Designing an antibody against Shufflon protein B

The target is Shufflon protein B from Salmonella enterica, or possibly one domain of it.

Target sequence: MCQSGIWQNVGAGNIQVVSVTAEAWRFPSTTAWCPAGKKVTGGGANCFTPGGSIWLVHSTPAGDNGWVATCDTTQNQYATIIVHALCL

Starting antibody Fv: VH: DVQLQESGPSLVKPSQTLSLTCSVTGDFVAHHYWSWIRKFPGNRLEYMGYVKFNGDTVYNPSLKSRISITRDTSKNQYYLDLNSVTTEDTATYYCANVHLEYWGQGTLVTVSA VL: DIVLTQSPATLSVTPGNSVSLSCRASQSIGKGVHWYQQKSHESPRLLIKAVSILHSGIPSRFSGSGSGTDFTLSINSVETEDFGMYFCQQADPDSSTFGGGTKLEIK

Computed backbone of the complex, before any changes:
Amino acid sequence: MCQSGIWQNVGAGNIQVVSVTAEAWRFPSTTAWCPAGKKVTGGGANCFTPGGSIWLVHSTPAGDNGWVATCDTTQNQYATIIVHALCL
Amino acid sequence: DVQLQESGPSLVKPSQTLSLTCSVTGDFVAHHYWSWIRKFPGNRLEYMGYVKFNGDTVYNPSLKSRISITRDTSKNQYYLDLNSVTTEDTATYYCANVHLEYWGQGTLVTVSA
Amino acid sequence: DIVLTQSPATLSVTPGNSVSLSCRASQSIGKGVHWYQQKSHESPRLLIKAVSILHSGIPSRFSGSGSGTDFTLSINSVETEDFGMYFCQQADPDSSTFGGGTKLEIK
């Protein structure tokens, strides 16, 4: 992007990614909270299980300063979620 | 930090409905699964059921005709209603997340004439 | 309907010794067992998930083992703060049940 005849980075240079991991039987879920003074601008999650059959069933902003997600494997097995909040 | 706190009456008469509230701070009721557990005299624990982030419920079959778990996401609370209680429902009632990582302090409810 | 049977009902131990607590399921539940501690006048505390995964903040003297129908909670070198009730749980929330508990008390 160019401003005042000089190209400048816009916005992306100060985004902080917060990542939080949780493990649970079937339904891992957690919230990644932005640091004080920052707002959530996006997010996502990864779902993992050794069995491979797992789905992201919930992924949404948590208020204006976090990202929350839930995985469900639907099978009786242990599973992991990693939630990412993009904070600005 | 997620914190849960039970509230409600400590004494309920037989045949009435036992109604409890769980107040949650540090996260949103709307975004997680939440459960009720009770502990009988004699140290027997019972998983009563849970409510999903979309409001759907799963109940212990032994209670399914009497139990209701509901939410008010604007108050960040969820609720237990147990109908037609008897003295056998005397227990300490706990709210917790579905995976029982965070527990309330528990509230003793006595069912007595 | 899955029944979890815990044994012994009461276990007396001198601090510093090690103990093992048993939980047996009426049918195979794979690794679907959690363990909890409850001290007098406190809420239960999650110790171990899925047989052997130590919950955050739980001392490493706690460990778990087993698979299928037979599960064990072990406490290496029991401390005075460890006395209380211990419960196993069938982990699937859709069909969750608890064992009857083992009381760990000072000998």

The site spans strands bearing Trp25, Trp33, His58 and Tyr78, and a loop bearing Arg26 and Phe27. Target residues have no prefix, while H: and L: mark the antibody's heavy and light chains, each numbered sequentially. All structures and outcomes here are computed predictions, untested by experiment. Each round mutates the parent, the best design so far.

We begin with H:Asp27 to Leu, L:Asp92 to Lys and L:Asp94 to Arg. The heavy-chain aspartate hydrogen-bonds to Thr31, and both light-chain aspartates form salt bridges with Arg26. What is the predicted effect on binding? Negative, strongly so. The variant finds no reliable placement, plausibly because positive charges would now face Arg26.

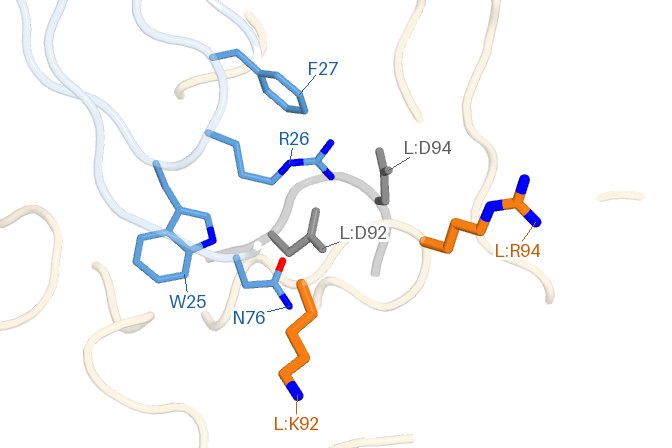
L:Asp92 to Lys and L:Asp94 to Arg near Arg26 and Asn76, with old side chains gray, new ones orange and target residues blue. Each close-up shows one of several predicted models, with close polar atoms joined by dashes; the description keeps to bonds found in a majority of the models.

Next come L:Gly32 to Trp and L:Ala91 to Met, where the glycine grazes Trp25 and the alanine rests against it. Does the prediction favour this pair or disfavour it? It disfavours it. Both new side chains reach Trp25 and Tyr78, but L:Ile53 loses Tyr78 and H:His32 its bond to Thr31. The added bulk may displace neighbours.

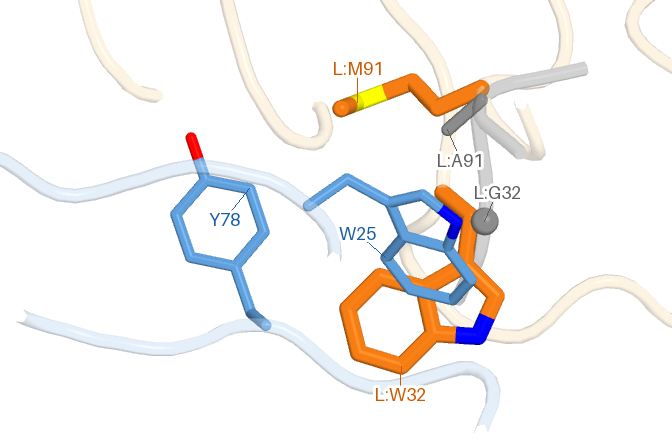
L:Gly32 to Trp and L:Ala91 to Met beside Trp25 and Tyr78.

Take H:Gly26 to Gln, at the edge of Trp33, with L:Asp94 to Tyr, at the Arg26 salt bridge. Is predicted binding up, down or flat? Down, steeply. The glutamine makes no lasting contact and the tyrosine only brushes Arg26. L:Asp92 loses its salt bridge too, suggesting that the aspartates support each other.

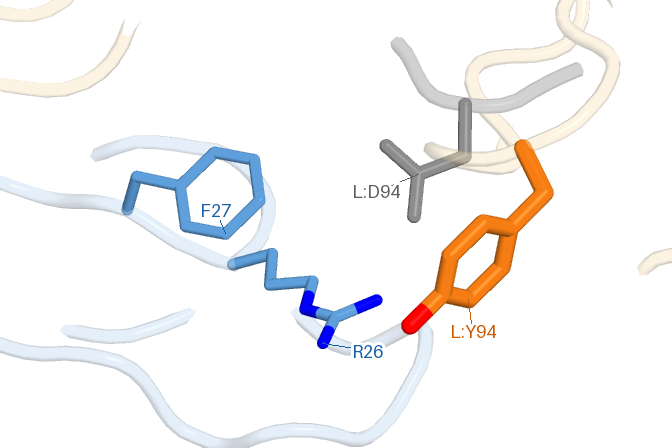
L:Asp94 to Tyr near Arg26 and Phe27.

Now try H:Tyr50 to Glu and L:Asp92 to Asn. The tyrosine lies against Phe27, and the aspartate engages Arg26 and Asn76. Is affinity expected to rise or fall? It falls sharply, and the complex cannot be placed with confidence. Either a charge beside Phe27 or the lost charge beside Arg26 could be responsible.

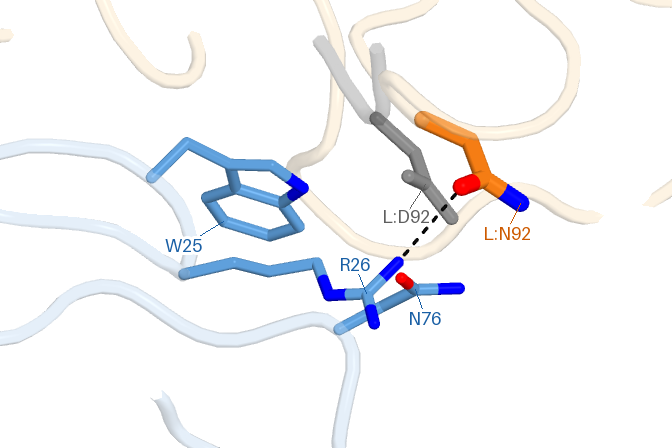
L:Asp92 to Asn near Trp25, Arg26 and Asn76.

This round combines H:Phe28 to Val, L:Lys49 to Arg, L:Ala91 to Tyr and L:Asp92 to Arg. The old residues touch, respectively, the Trp33 patch, Tyr78, Trp25 and Arg26. Do these mutations do anything to predicted binding? Yes, they weaken it greatly. The antibody shifts, and although the tyrosine engages Trp25 and Phe27, the valine loses hold and both arginines make only glancing contact. Lost aromatic packing and repulsion from Arg26 may both contribute.

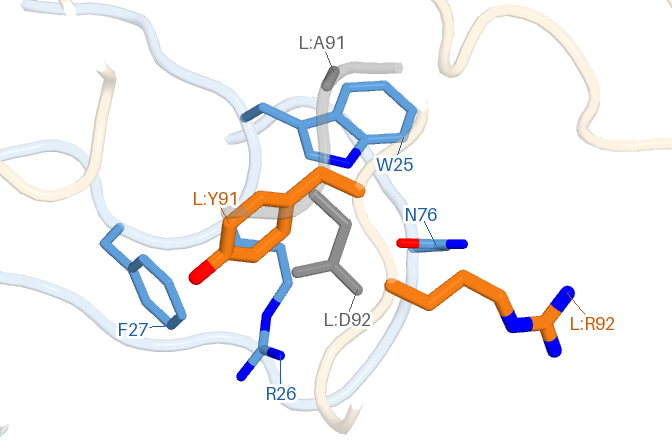
L:Ala91 to Tyr and L:Asp92 to Arg near Trp25, Arg26, Phe27 and Asn76.

Consider H:Phe28 to Tyr, H:Tyr33 to Trp and L:Pro93 to Gly. The first position meets Trp33, Ala62 and Gly63, and the others meet Phe27. Would you keep this variant or drop it? Drop it; predicted binding suffers badly. The new rings retain the old contacts, but the glycine leaves Phe27 and L:Asp92 loses its salt bridge. Proline may have been holding that loop in shape.

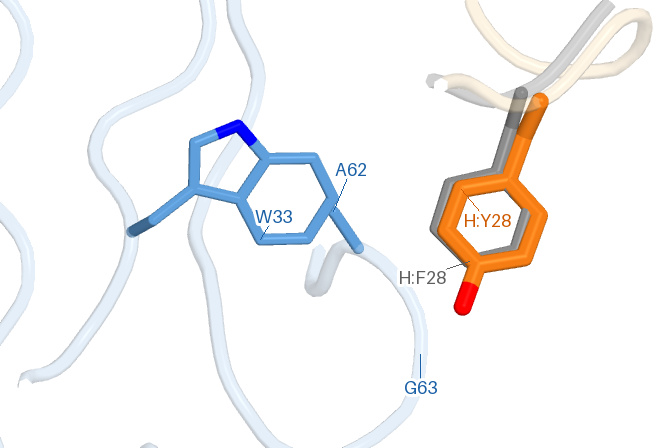
H:Phe28 to Tyr beside Trp33, Ala62 and Gly63.

Next are H:His32 to Arg and H:Phe53 to Trp. The histidine hydrogen-bonds to Ser29 and Thr31, while the phenylalanine covers Val57 and His58. What is the predicted effect? Positive, and this becomes the parent. Arginine keeps those bonds and adds contact with Thr30, and tryptophan covers the same residues as before, though H:Asp27 loses its bond to Thr31. Larger side chains of similar character may fit this strand surface better, but neither is tested alone.

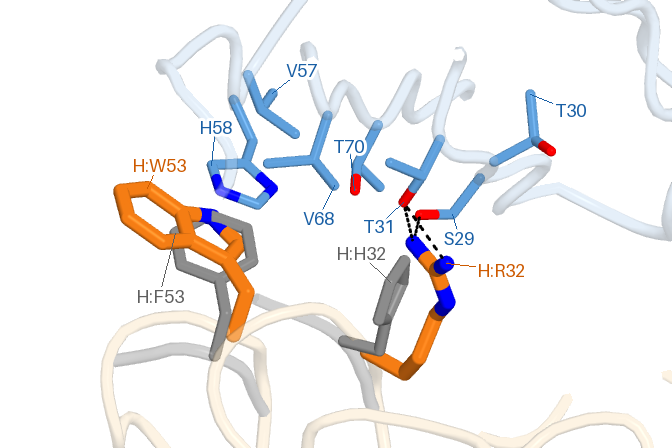
H:His32 to Arg and H:Phe53 to Trp against Ser29, Thr30, Thr31, Val57 and His58.

L:Ile53 to Val shortens a side chain touching Tyr78, and L:Asp94 to Gln neutralises a partner of Arg26. Is binding predicted to be favoured or disfavoured? Disfavoured. Valine hardly reaches Tyr78, glutamine finds no stable partner, and L:Asp92 again lets go of Arg26. A polar group without the charge seems a poor substitute.

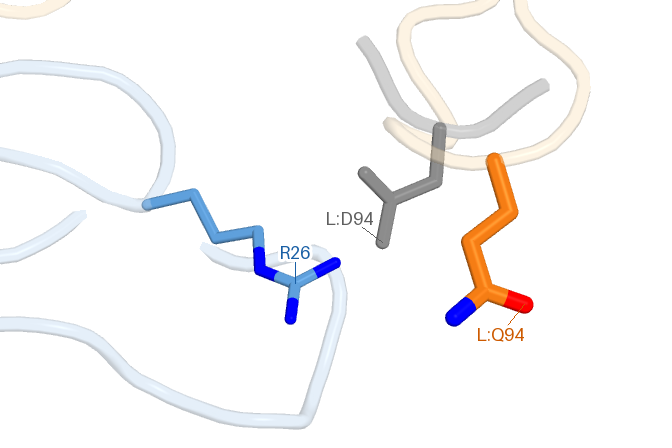
L:Asp94 to Gln near Arg26.

Now come H:His31 to Tyr, L:Gly32 to Ala, L:His34 to Met and L:His55 to Asp. H:His31 touches Ala62 and Val68, the next two skim Trp25, and L:His55 has no regular contact. Up, down or flat for predicted binding? Up, and all four are carried forward. The tyrosine keeps those contacts and adds a backbone hydrogen bond to Ser29. Alanine and methionine settle against Trp25, while the aspartate stays clear. Snug nonpolar packing around Trp25 is a plausible reason, though the credit cannot be divided.

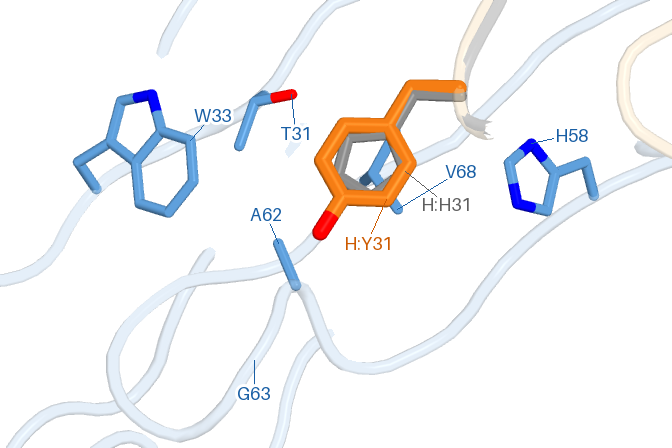
H:His31 to Tyr near Trp33, Ala62 and Val68.

Take H:His99 to Asn with L:Ser95 to Gly. The histidine touches Ala24, Trp25 and Phe27 and bonds to the Trp25 backbone, whereas the serine has no lasting contact. Does the variant gain or lose predicted affinity? Neither; it is about unchanged, so the parent stays. Asparagine preserves the backbone bond, and L:Ala91 gains one to Trp25, perhaps offsetting the lost ring.

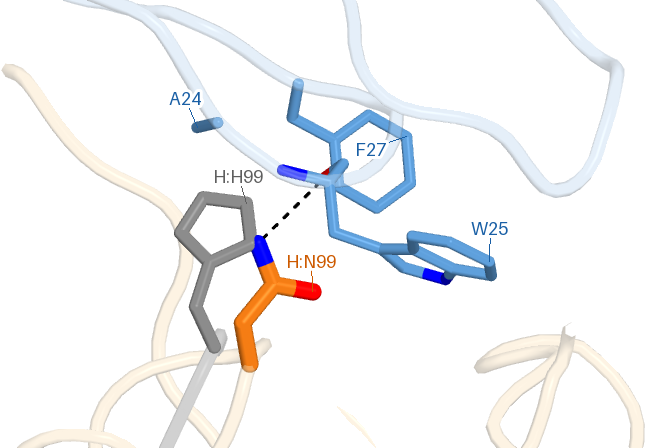
H:His99 to Asn beside Ala24, Trp25 and Phe27.

Next, H:Tyr33 to Thr replaces a ring touching Phe27 and Thr70, and L:Ala32 to Met lengthens a side chain against Trp25. Does this alter predicted binding at all? Yes, it weakens it severely. Threonine still meets Phe27 and the new methionine meets Trp25, but H:His99 and L:Met34 no longer lie against Trp25. Crowding there could be the cause, as could threonine's polarity beside Phe27.

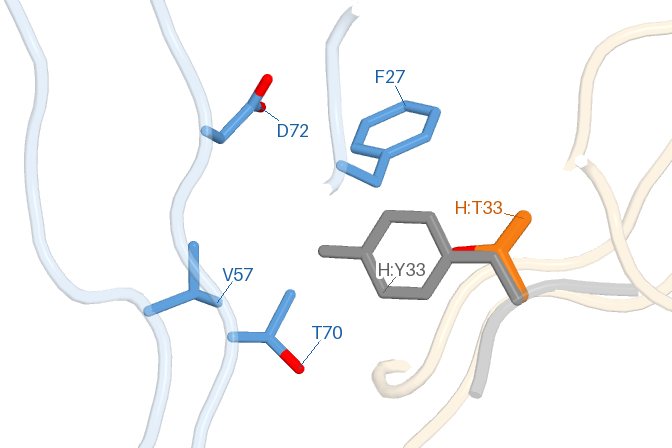
H:Tyr33 to Thr near Phe27 and Thr70.

Try H:Tyr33 to Trp, L:Lys31 to Asn and L:Asp92 to Leu. The tyrosine meets Phe27 and Thr70, the lysine grazes Trp25, and the aspartate engages Arg26 and Asn76. Keep or drop? Drop it; predicted binding is far poorer, with no trustworthy arrangement of the complex. Removing the acid is a likely contributor, and the larger ring may also fit poorly.

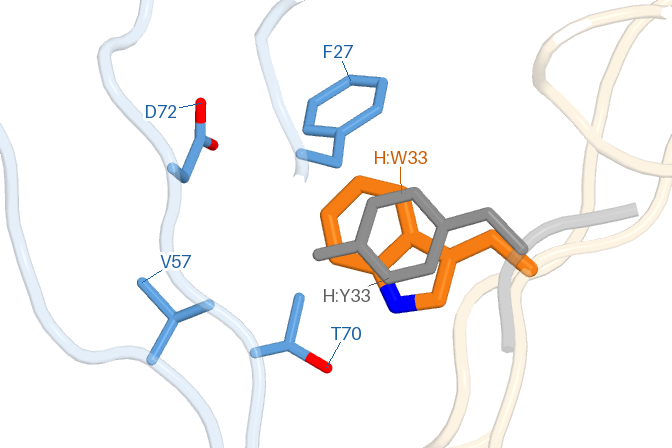
H:Tyr33 to Trp near Phe27, Val57 and Thr70.

Now take H:Tyr31 to Lys and L:Pro93 to Ala. The tyrosine covers Ala62 and Val68 and bonds to Ser29, while the proline touches Phe27. What is the predicted effect? Negative, by a wide margin. Lysine bonds to His58 and Thr60, and alanine touches Arg26 and Phe27, yet L:Asp92 loses Arg26 and Asn76. As with glycine, replacing the proline may loosen the loop.

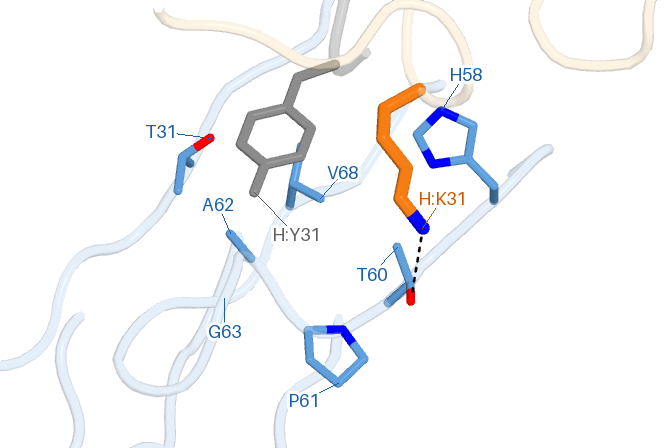
H:Tyr31 to Lys near His58, Thr60, Ala62 and Val68.

This round joins H:Tyr33 to Ile, at the contact with Phe27 and Thr70, to the earlier pair, H:His99 to Asn beside Trp25 and L:Ser95 to Gly off the interface. Does the prediction favour or disfavour the combination? It favours it, and all three enter the parent. Isoleucine keeps Phe27, H:Trp53 takes over Thr70, and asparagine bonds to the Trp25 backbone. Because the pair alone is neutral, isoleucine appears to make the difference, perhaps by making room while staying hydrophobic.

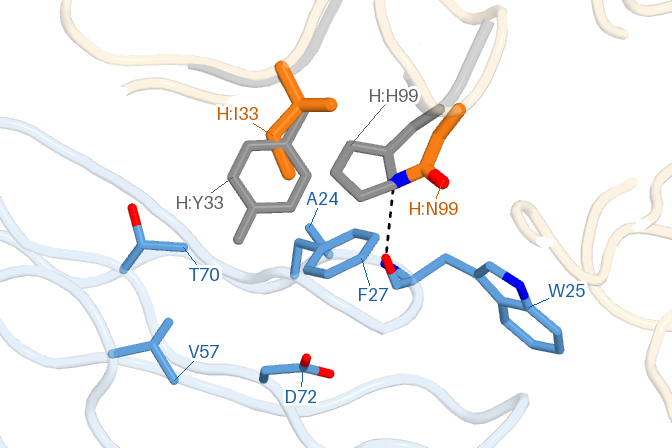
H:His99 to Asn and H:Tyr33 to Ile near Trp25, Phe27 and Thr70.

H:Arg32 to Gly removes the side chain spanning Ser29, Thr30 and Thr31, and L:Asp92 to Ser changes a residue that now touches only Asn76. Is predicted binding up, down or flat? Far down, with no dependable placement. Losing arginine's hydrogen bonds probably matters, though the serine may share the blame.

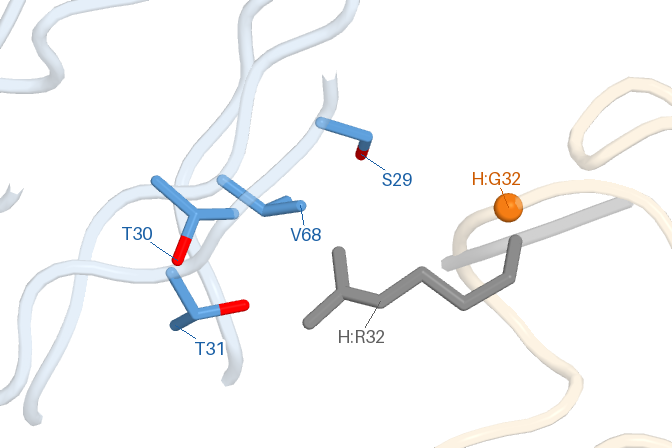
H:Arg32 to Gly near Ser29, Thr30 and Thr31, with the variant laid onto the parent's pose.

Consider H:Phe28 to Tyr, against Trp33, with H:Trp53 to Ser, over Val57, His58 and Thr70. Is affinity predicted to be gained or lost? Lost. Tyrosine still meets Trp33, but serine reaches only His58, so the uncovered patch is the likelier cause.

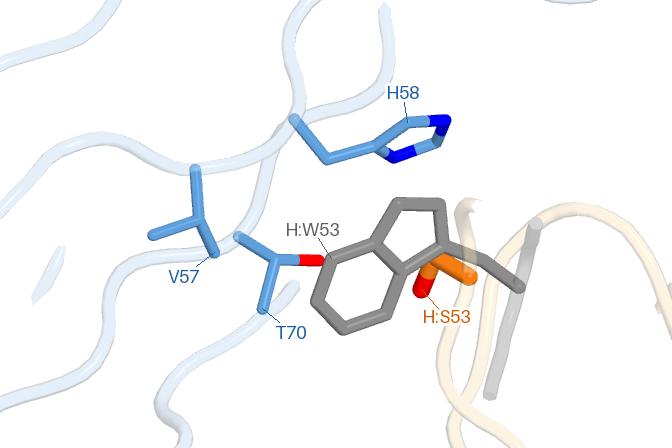
H:Trp53 to Ser near Val57, His58 and Thr70.

The best design comes from round 14 and includes the mutations from rounds 7 and 9. It is predicted to bind far better than the start, with a confidently modelled interface.

Final sequence: VH: DVQLQESGPSLVKPSQTLSLTCSVTGDFVAYRIWSWIRKFPGNRLEYMGYVKWNGDTVYNPSLKSRISITRDTSKNQYYLDLNSVTTEDTATYYCANVNLEYWGQGTLVTVSA VL: DIVLTQSPATLSVTPGNSVSLSCRASQSIGKAVMWYQQKSHESPRLLIKAVSILDSGIPSRFSGSGSGTDFTLSINSVETEDFGMYFCQQADPDGSTFGGGTKLEIK

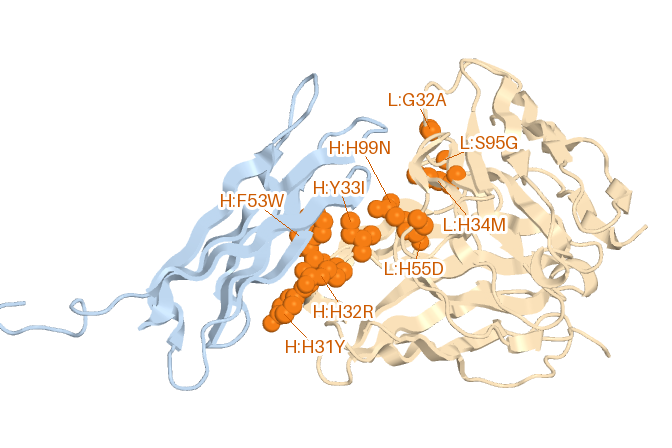
The final complex, with the target pale blue, the antibody pale orange and the mutated side chains as orange spheres.

So what does this target want? The predictions favour modest nonpolar side chains around Trp25, at L:Ala32, L:Met34 and L:Ala91, with H:Asn99 bonding to its backbone. Phe27 suits hydrophobic partners such as H:Ile33 and L:Pro93. Across the strands, they favour aromatics at H:Phe28 and H:Tyr31 by Trp33, a broad ring at H:Trp53 over Val57, His58 and Thr70, and the long hydrogen-bond donor H:Arg32 at Ser29 and Thr31. They also favour both light-chain acids, L:Asp94 paired with Arg26 and L:Asp92 beside Asn76.

The predictions argue against neutralising or reversing those acids, replacing L:Pro93, putting bulk at L:32, or stripping back H:Arg32 and H:Trp53. Since every round changes several residues, these preferences are firmer as a pattern than at any single position.